Researcher: The site on this target, a nuclear pore complex subunit from Bacteroidota or possibly one domain of it, mixes aromatic and aliphatic side chains with acids and lysines. How can an 88-residue minibinder cover the greasy parts without leaving charges buried and unpaired?

The target sequence is: MKELKIESTPRTPFLHFDPNTGRLEMKGRSTPDNALGFFKKLFEWLAEYKLYPNKETALHIQLEYFNTSSSKCLFDIFKTLIELNGEKSKVSVVWYYNGEDDDMKETGDDYKSMINLPFTMVNTAEE

The starting binder is: NKKKEEEEEDEKFFQVFLRQFASIAARELSEKIKKNGSSIDLEEFVKELAKEIKEAFKDEDAIDNINFEEIFKELKEEFKKNLKRRVR

Computed backbone of the complex, before any changes:
């Protein structure tokens, strides 16, 4: 299957989901007026990817900010990844935050505490 | 006991998402107040947010067991905190 690659805009993040490496990347800001419309391609891609996933899948999230509708989509993304994790694919999450951004660090810590996947916090302000 | 443990984990997962949802909504509201200079009734904001949460998560089994009073208390605290902040 083909990779999913969507360039960022002022209101939507960069997406790069590579099925051959299992690297799924989301970076930037997510404030779309219609989050379901923007994330529809991501969910369609994930549905196909789950049929023949890479043996390892890693979601790399580096969001500066996301709105409430994007938050619901992120909830659904994490549920999908939890379902994918198993014999076909070992799934993990890497959460990037700026050390000066207390809100994004706290958000990542909250998700880490309750999402049943390997979940790594990375401070982008460190070398 | 397996099903019971899965339901408890789903409820915890759902509660964390509700907390994050409320925090983000409070931030968005405070930015609208700063930008427009409008007087917004906090009680009305909480009512509208509760409707949005219930509609967005209506298909989640955990929604029936959630203590919305505690979540709205956290939302009000996040809202007060965010009135003192700039957009990030």
């Amino acid at each position: 299957m083909k990779e999913l690659k969507i360039e960022s805009t002022p209101r939507t993040p960069f997406l790069h989901f590579d099925p051959n490496t299992g690297r799924l990347e989301m970076k930037g800001r997510s404030t779309p007026d219609n989050a379901l419309g923007f994330f529809k391609k991501l969910f369609e891609w994930l549905a196909e990817y789950k049929l023949y996933p890479n043996k390892e899948t890693a979601l790399h999230i580096q969001l500066e900010y996301f709105n409430t509708s994007s938050s619901k989509c992120l909830f659904d993304i994490f549920k999908t990844l939890i379902e994918l994790n198993g014999e076909k694919s070992k799934v993990s999450v890497v959460w990037y935050y700026n050390g000066e951004d207390d809100d994004m660090k706290e958000t990542g810590d909250d998700y880490k505490s309750m999402i049943n996947l390997p979940f790594t916090m990375v401070n982008t302000a460190e070398e | 006991n397996k099903k019971k443990e899965e339901e408890e984990e789903d409820e915890k997962f759902f509660q964390v998402f509700l907390r994050q949802f409320a925090s983000i909504a409070a931030r968005e509201l405070s930015e609208k107040i700063k930008k427009n200079g409008s007087s917004i009734d906090l009680e009305e904001f909480v009512k509208e947010l509760a409707k949005e949460i219930k509609e967005a998560f209506k298909d989640e089994d955990a929604i029936d067991n959630i203590n919305f009073e505690e979540i709205f208390k956290e939302l009000k605290e996040e809202f007060k905190k965010n009135l003192k902040r700039r957009v990030r």

Modeller: It begins by laying its first helix across the target's F75, Y111 and M114, with acidic D103, E106 and D110 along the site. Every structure and outcome here reflects a computed view of the interface, with nothing measured in a lab.

Researcher: What happens with F17H+A25P? Both lie in that first helix, where F17 contacts the target's L74, F75, F78 and Y111, and A25 grazes its T68.

Modeller: This variant underperforms the start in silico, and the binder can no longer be placed reliably. Proline probably disrupts the helix, and histidine brings polarity to a greasy patch, but their effects cannot be separated.

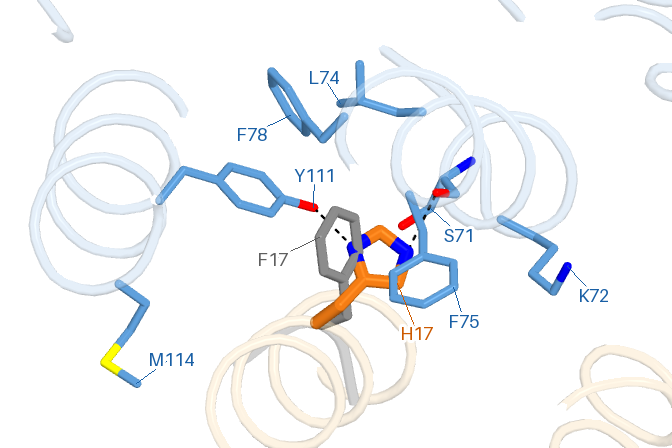
F17H is shown near target L74, F75, F78 and Y111, with the old side chain gray, the new one orange and target residues blue. These views use one predicted model apiece and draw its polar contacts as dashes; the description keeps to bonds found in a majority of the models.

Researcher: And S23K+A56L? S23 has no consistent partner, while A56, in the second helix, brushes target K72.

Modeller: The pair outperforms the start in silico and is carried forward. K23 forms a salt bridge with target E106, while L56 still only brushes K72. The new charge pair is a plausible reason, though neither change is isolated.

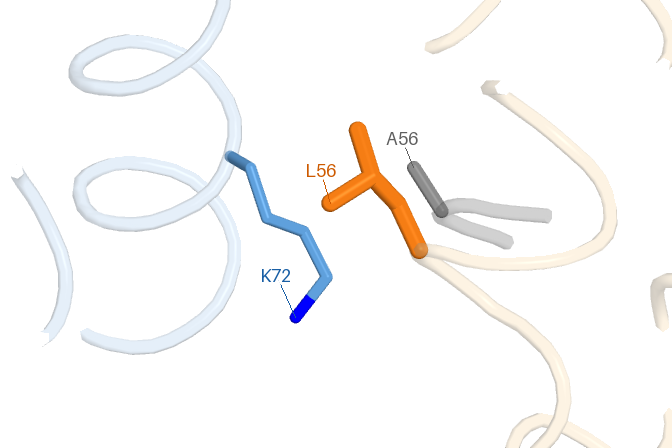
A56L is shown beside target K72.

Researcher: Building on that, what about D10Y+Q20V in the first helix? D10 makes no lasting contact. Q20 hydrogen-bonds to target T107 and rests against T107, D110 and Y111.

Modeller: In silico it outperforms the best design so far, so both changes stay. Y10 lies against target K79, V20 keeps contact with D110 and Y111, and binder K23 adds a salt bridge to D110. Nonpolar contact may repay the lost hydrogen bond, but either change could be responsible.

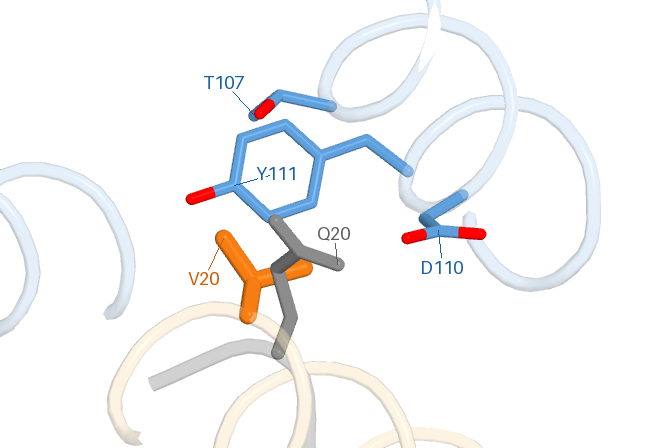
Q20V is shown with target T107, D110 and Y111.

Researcher: Binder R19 forms a salt bridge with target D110. What does R19K do?

Modeller: It comes out level with the best design so far, and R19 stays. Lysine makes the same bridge, suggesting that either positive side chain serves.

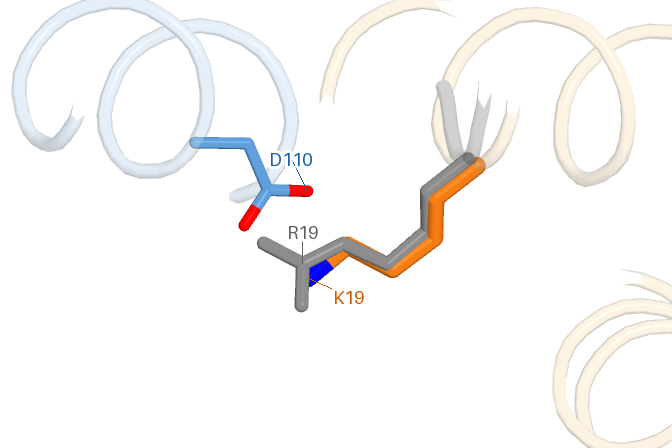
R19K is shown beside target D110.

Researcher: How about F17L? The binder's ring currently touches target F75, F78 and Y111.

Modeller: That underperforms by a wide margin in silico. L17 contacts target K72 and F75 but misses F78 and Y111, and binder F13 and F14 lose contacts too. Greasiness alone seems insufficient: the ring's size and shape may help seat this stretch of helix.

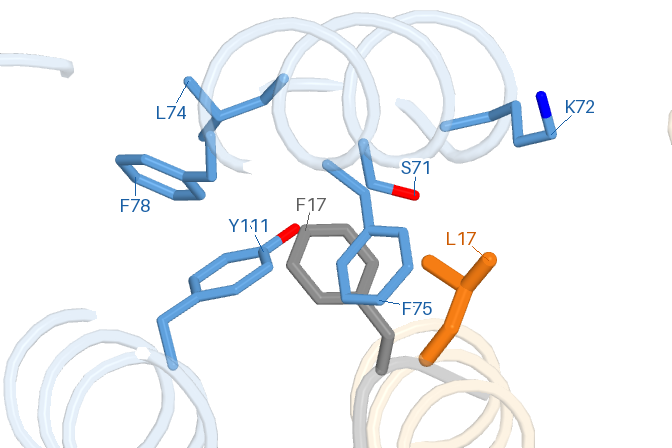
F17L is shown among target K72, F75, F78 and Y111.

Researcher: And F17L+K23S? That replaces the same ring along with the lysine bridging to target E106 and D110.

Modeller: It underperforms the best design so far in silico. L17 has no stable partner, and S23 only skims target D103. Losing both ring contacts and salt bridges could explain it, yet the setback is smaller than with F17L alone, which the contacts do not explain.

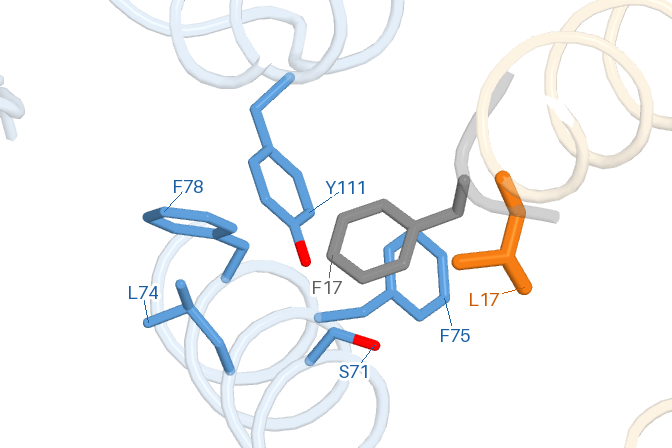
F17L is shown with target L74, F75, F78 and Y111.

Researcher: What of F21Q+E60Y? F21 leans on target T68. E60, in a binder loop, touches target F75, pairs with K79 and sits near the like-charged D76.

Modeller: The variant heavily underperforms in silico. Q21 hydrogen-bonds to target S71 and the T68 backbone, and Y60 to D76, but the K79 salt bridge goes and binder I24 loses T68. The new hydrogen bonds apparently fail to repay those losses, with the blame unresolved between the changes.

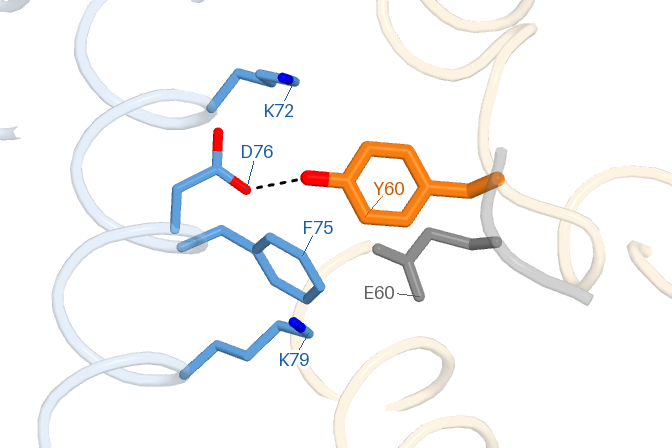
E60Y is shown with target K72, F75, D76 and K79.

Researcher: Back in the first helix, F13 contacts target F75, I82, M114 and I115. How does F13H fare?

Modeller: It roughly matches the best design so far in silico and is not kept. H13 touches M114 and hydrogen-bonds to its backbone, perhaps offsetting the lost nonpolar contacts.

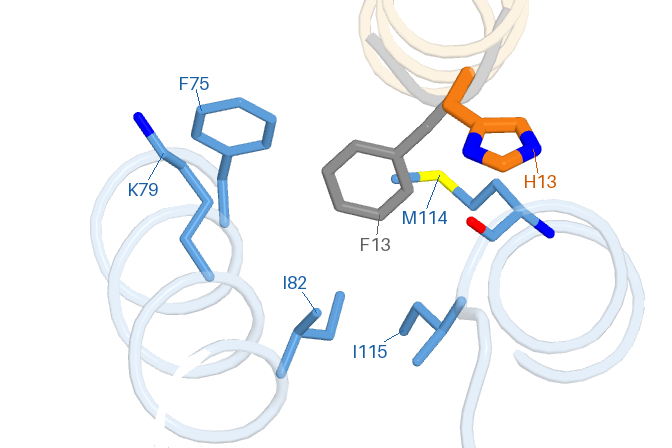
F13H is shown near target F75, I82, M114 and I115.

Researcher: Then F13V+E60M? It alters that same phenylalanine and the glutamate next to target F75 and K79.

Modeller: This one underperforms in silico. V13 retains only F75, M60 has no regular contact, and binder F17 loses target Y111. Valine may be too short, and methionine cannot form the salt bridge, so either could contribute.

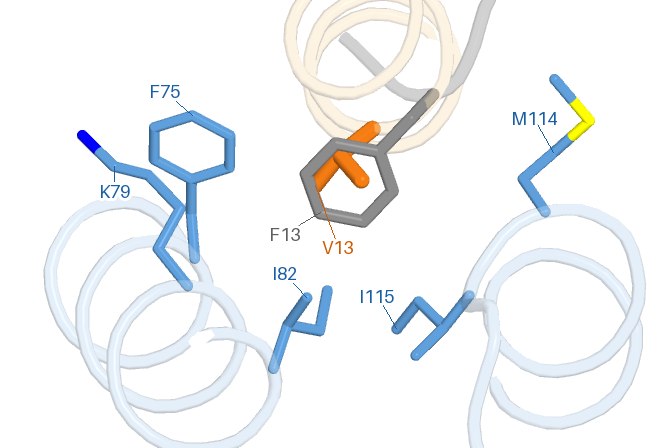
F13V is shown with target F75, K79, I82, M114 and I115.

Researcher: In the second helix, F57 rests on target K72 and F75. What comes of F57D?

Modeller: In silico, it underperforms. D57 finds no steady partner, even in K72, and binder E60 loses F75. A short, charged side chain probably cannot replace the ring's cover over this nonpolar surface.

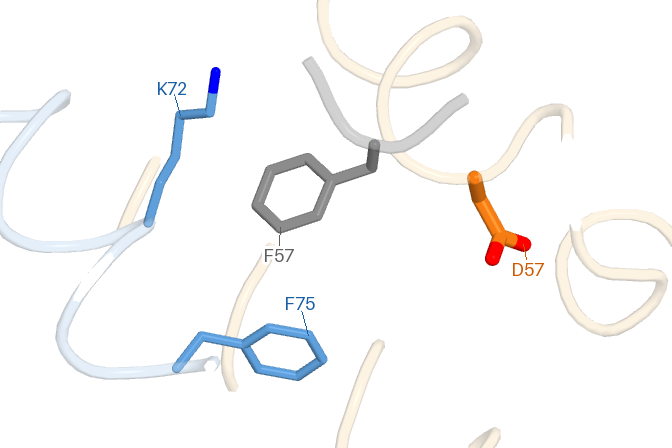
F57D is shown beside target K72 and F75.

Researcher: What about E60K alone? The glutamate touches target F75 and lies near both acidic D76 and its salt-bridge partner K79.

Modeller: The charge reversal underperforms in silico. K60 makes no persistent contact, so the K79 bridge is lost with no D76 bridge in exchange. The target's nearby lysines may make an acid the better fit.

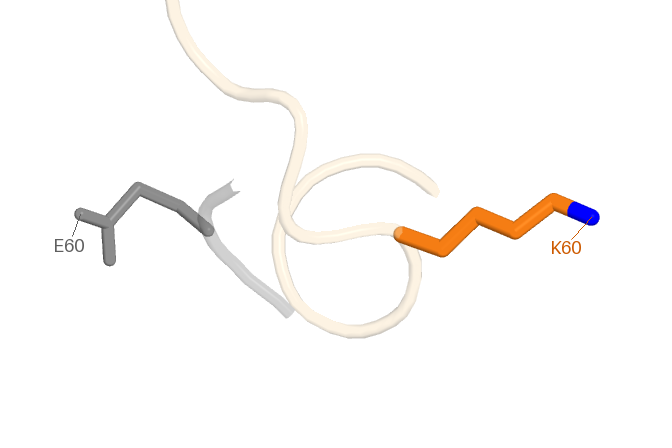
E60K is shown with the old binder laid onto the new pose and no target residue close enough to draw.

Researcher: And F13L, replacing the ring that meets target F75, I82, M114 and I115?

Modeller: It outperforms the best design so far by a large margin in silico and is carried forward. L13 keeps F75 and I115 and adds target F78 and K79. Binder Y10 gains F75, while F17 trades target Y111 for K72. Leucine may fit here better than a flat ring while reaching farther than valine.

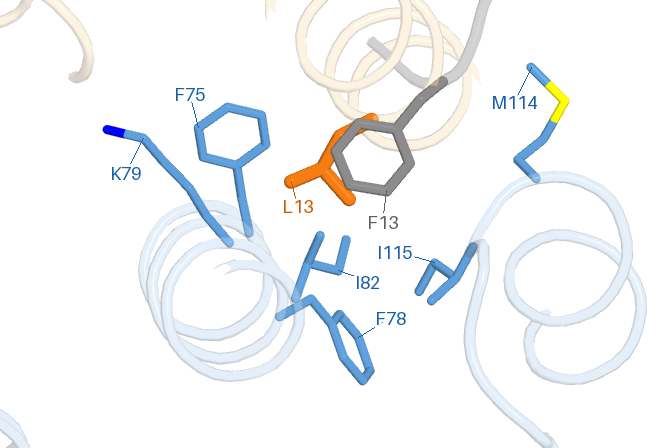
F13L is shown among target F75, F78, K79 and I115.

Researcher: How does A26G+E52Q compare with that design? A26 has no regular target contact, and E52, in the second helix, hydrogen-bonds to target T68.

Modeller: It underperforms in silico. Q52 keeps the hydrogen bond and G26 remains uninvolved, so contacts at these positions explain little. Glycine may loosen the first helix, though the lost charge could also matter.

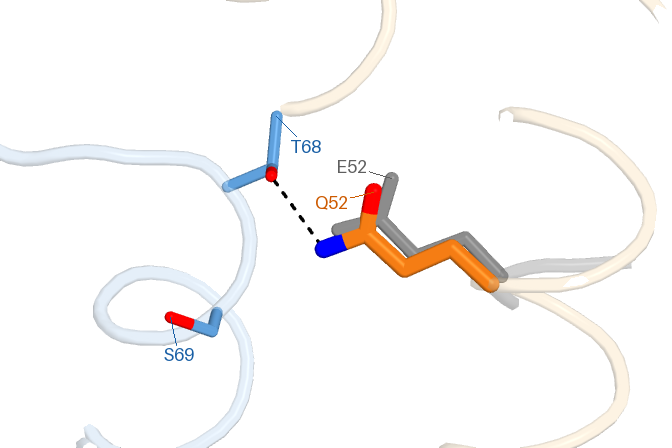
E52Q is shown with target T68 and S69.

Researcher: E6, early in the first helix, has no settled partner on the target. What does E6L give?

Modeller: A variant that underperforms in silico. L6 only grazes target I82 and E83, and among other shifts, binder Y10 loses F75. The leucine probably stays too exposed to be useful.

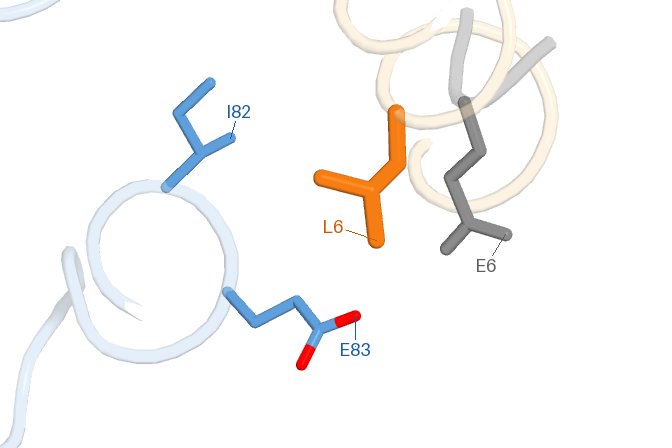
E6L is shown near target I82 and E83.

Researcher: Consider Y10E+K12M. Y10 lies against target F75 and K79, and K12 against M114.

Modeller: Together they underperform in silico. E10 forms a salt bridge with K79 but gives up F75, while M12 still touches M114. The tyrosine's broad surface may be worth more than the charge pair, although K12M could share the blame.

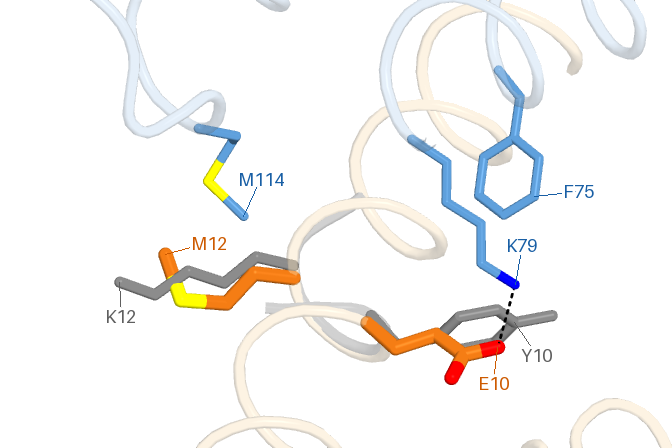
Y10E+K12M is shown with target F75, K79 and M114.

Researcher: What about K2R, at the binder's tip, where the lysine makes no sustained target contact?

Modeller: The computed outcome is essentially unchanged, and K2 stays. Arginine finds no partner either, as might be expected away from the interface.

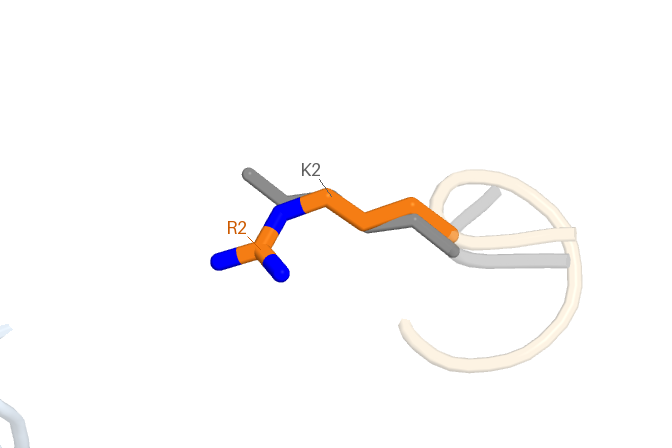
K2R is shown with no target residue close enough to draw.

Researcher: And F17L+I24V? F17 now meets target S71, K72 and F75, while I24 covers F66, N67 and T68.

Modeller: It greatly underperforms the best design so far in silico. V24 keeps the same partners, but L17 loses S71 and binder L13 loses target F78. That fits the earlier cost of F17L alone and leaves valine's share unknown.

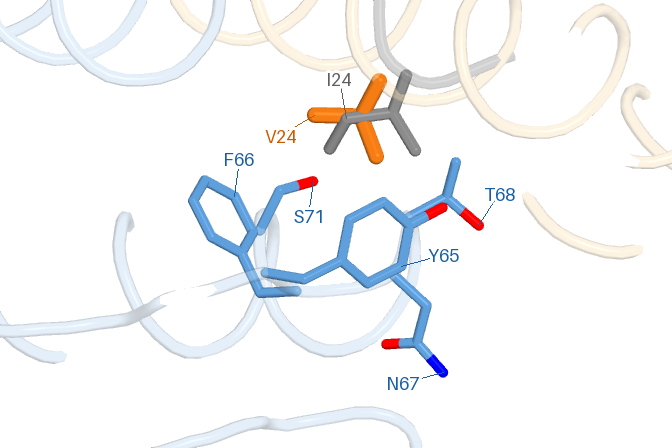
I24V is shown beside target F66, N67 and T68.

Researcher: How about K12P+I24V, changing that isoleucine and the lysine beside target M114?

Modeller: In silico it underperforms severely. P12 makes only glancing contact with M114, binder Y10 loses target F75, and L13 loses K79. V24 again keeps its partners. Proline probably distorts the helix, but a cost from the smaller valine cannot be excluded.

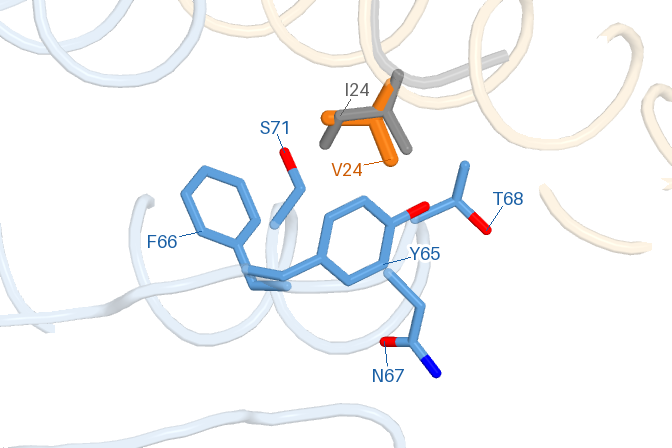
I24V is shown with target Y65, F66, N67, T68 and S71.

Researcher: What happens with L13I+A25P? L13 contacts target F75, F78, K79 and I115, and A25 lightly touches T68.

Modeller: The variant underperforms by a wide margin in silico, with no dependable placement on the target. Both variants containing A25P share that problem, which points to helix disruption and leaves isoleucine's own effect unclear.

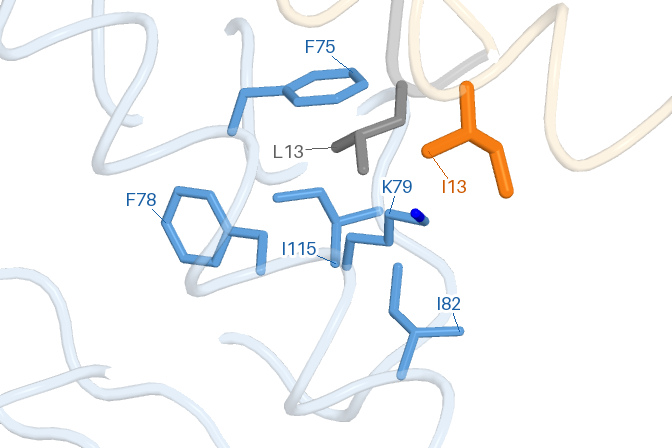
L13I is shown with the variant laid onto the earlier design's pose, near target F75, F78, K79 and I115.

Researcher: Which design is best overall?

Modeller: The one carrying D10Y+F13L+Q20V+S23K+A56L. It far outperforms the start in silico, and its interface is predicted with confidence.

Its sequence is: NKKKEEEEEYEKLFQVFLRVFAKIAARELSEKIKKNGSSIDLEEFVKELAKEIKELFKDEDAIDNINFEEIFKELKEEFKKNLKRRVR

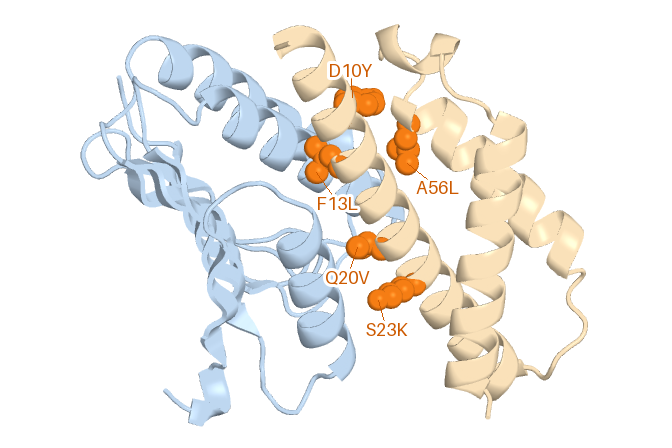
The whole final complex is shown with the target pale blue, the binder pale orange and side chains that differ from the start as orange spheres.

Researcher: So what does this target want from a binder?

Modeller: The predictions favor nonpolar cover around target F75, with shape chosen position by position. Single changes give the clearest support to leucine at binder position 13 and phenylalanine at 17 and 57. Binder Y10 joins that cluster, V16 and V20 cover target Y111, and F21 and I24 meet target T68, though none of their individual contributions is isolated.

Around that core, the predictions favor complementary charge: positive side chains at binder positions 19, 23 and 27 facing target D110, E106 and D103, and glutamate at binder position 60 near the target's lysines. They argue against proline, and possibly glycine, within the first helix, against leucine at the peripheral position 6, and against trading the rings at 10, 17, 21 or 57 for smaller or more polar side chains, even where a new hydrogen bond or salt bridge appears.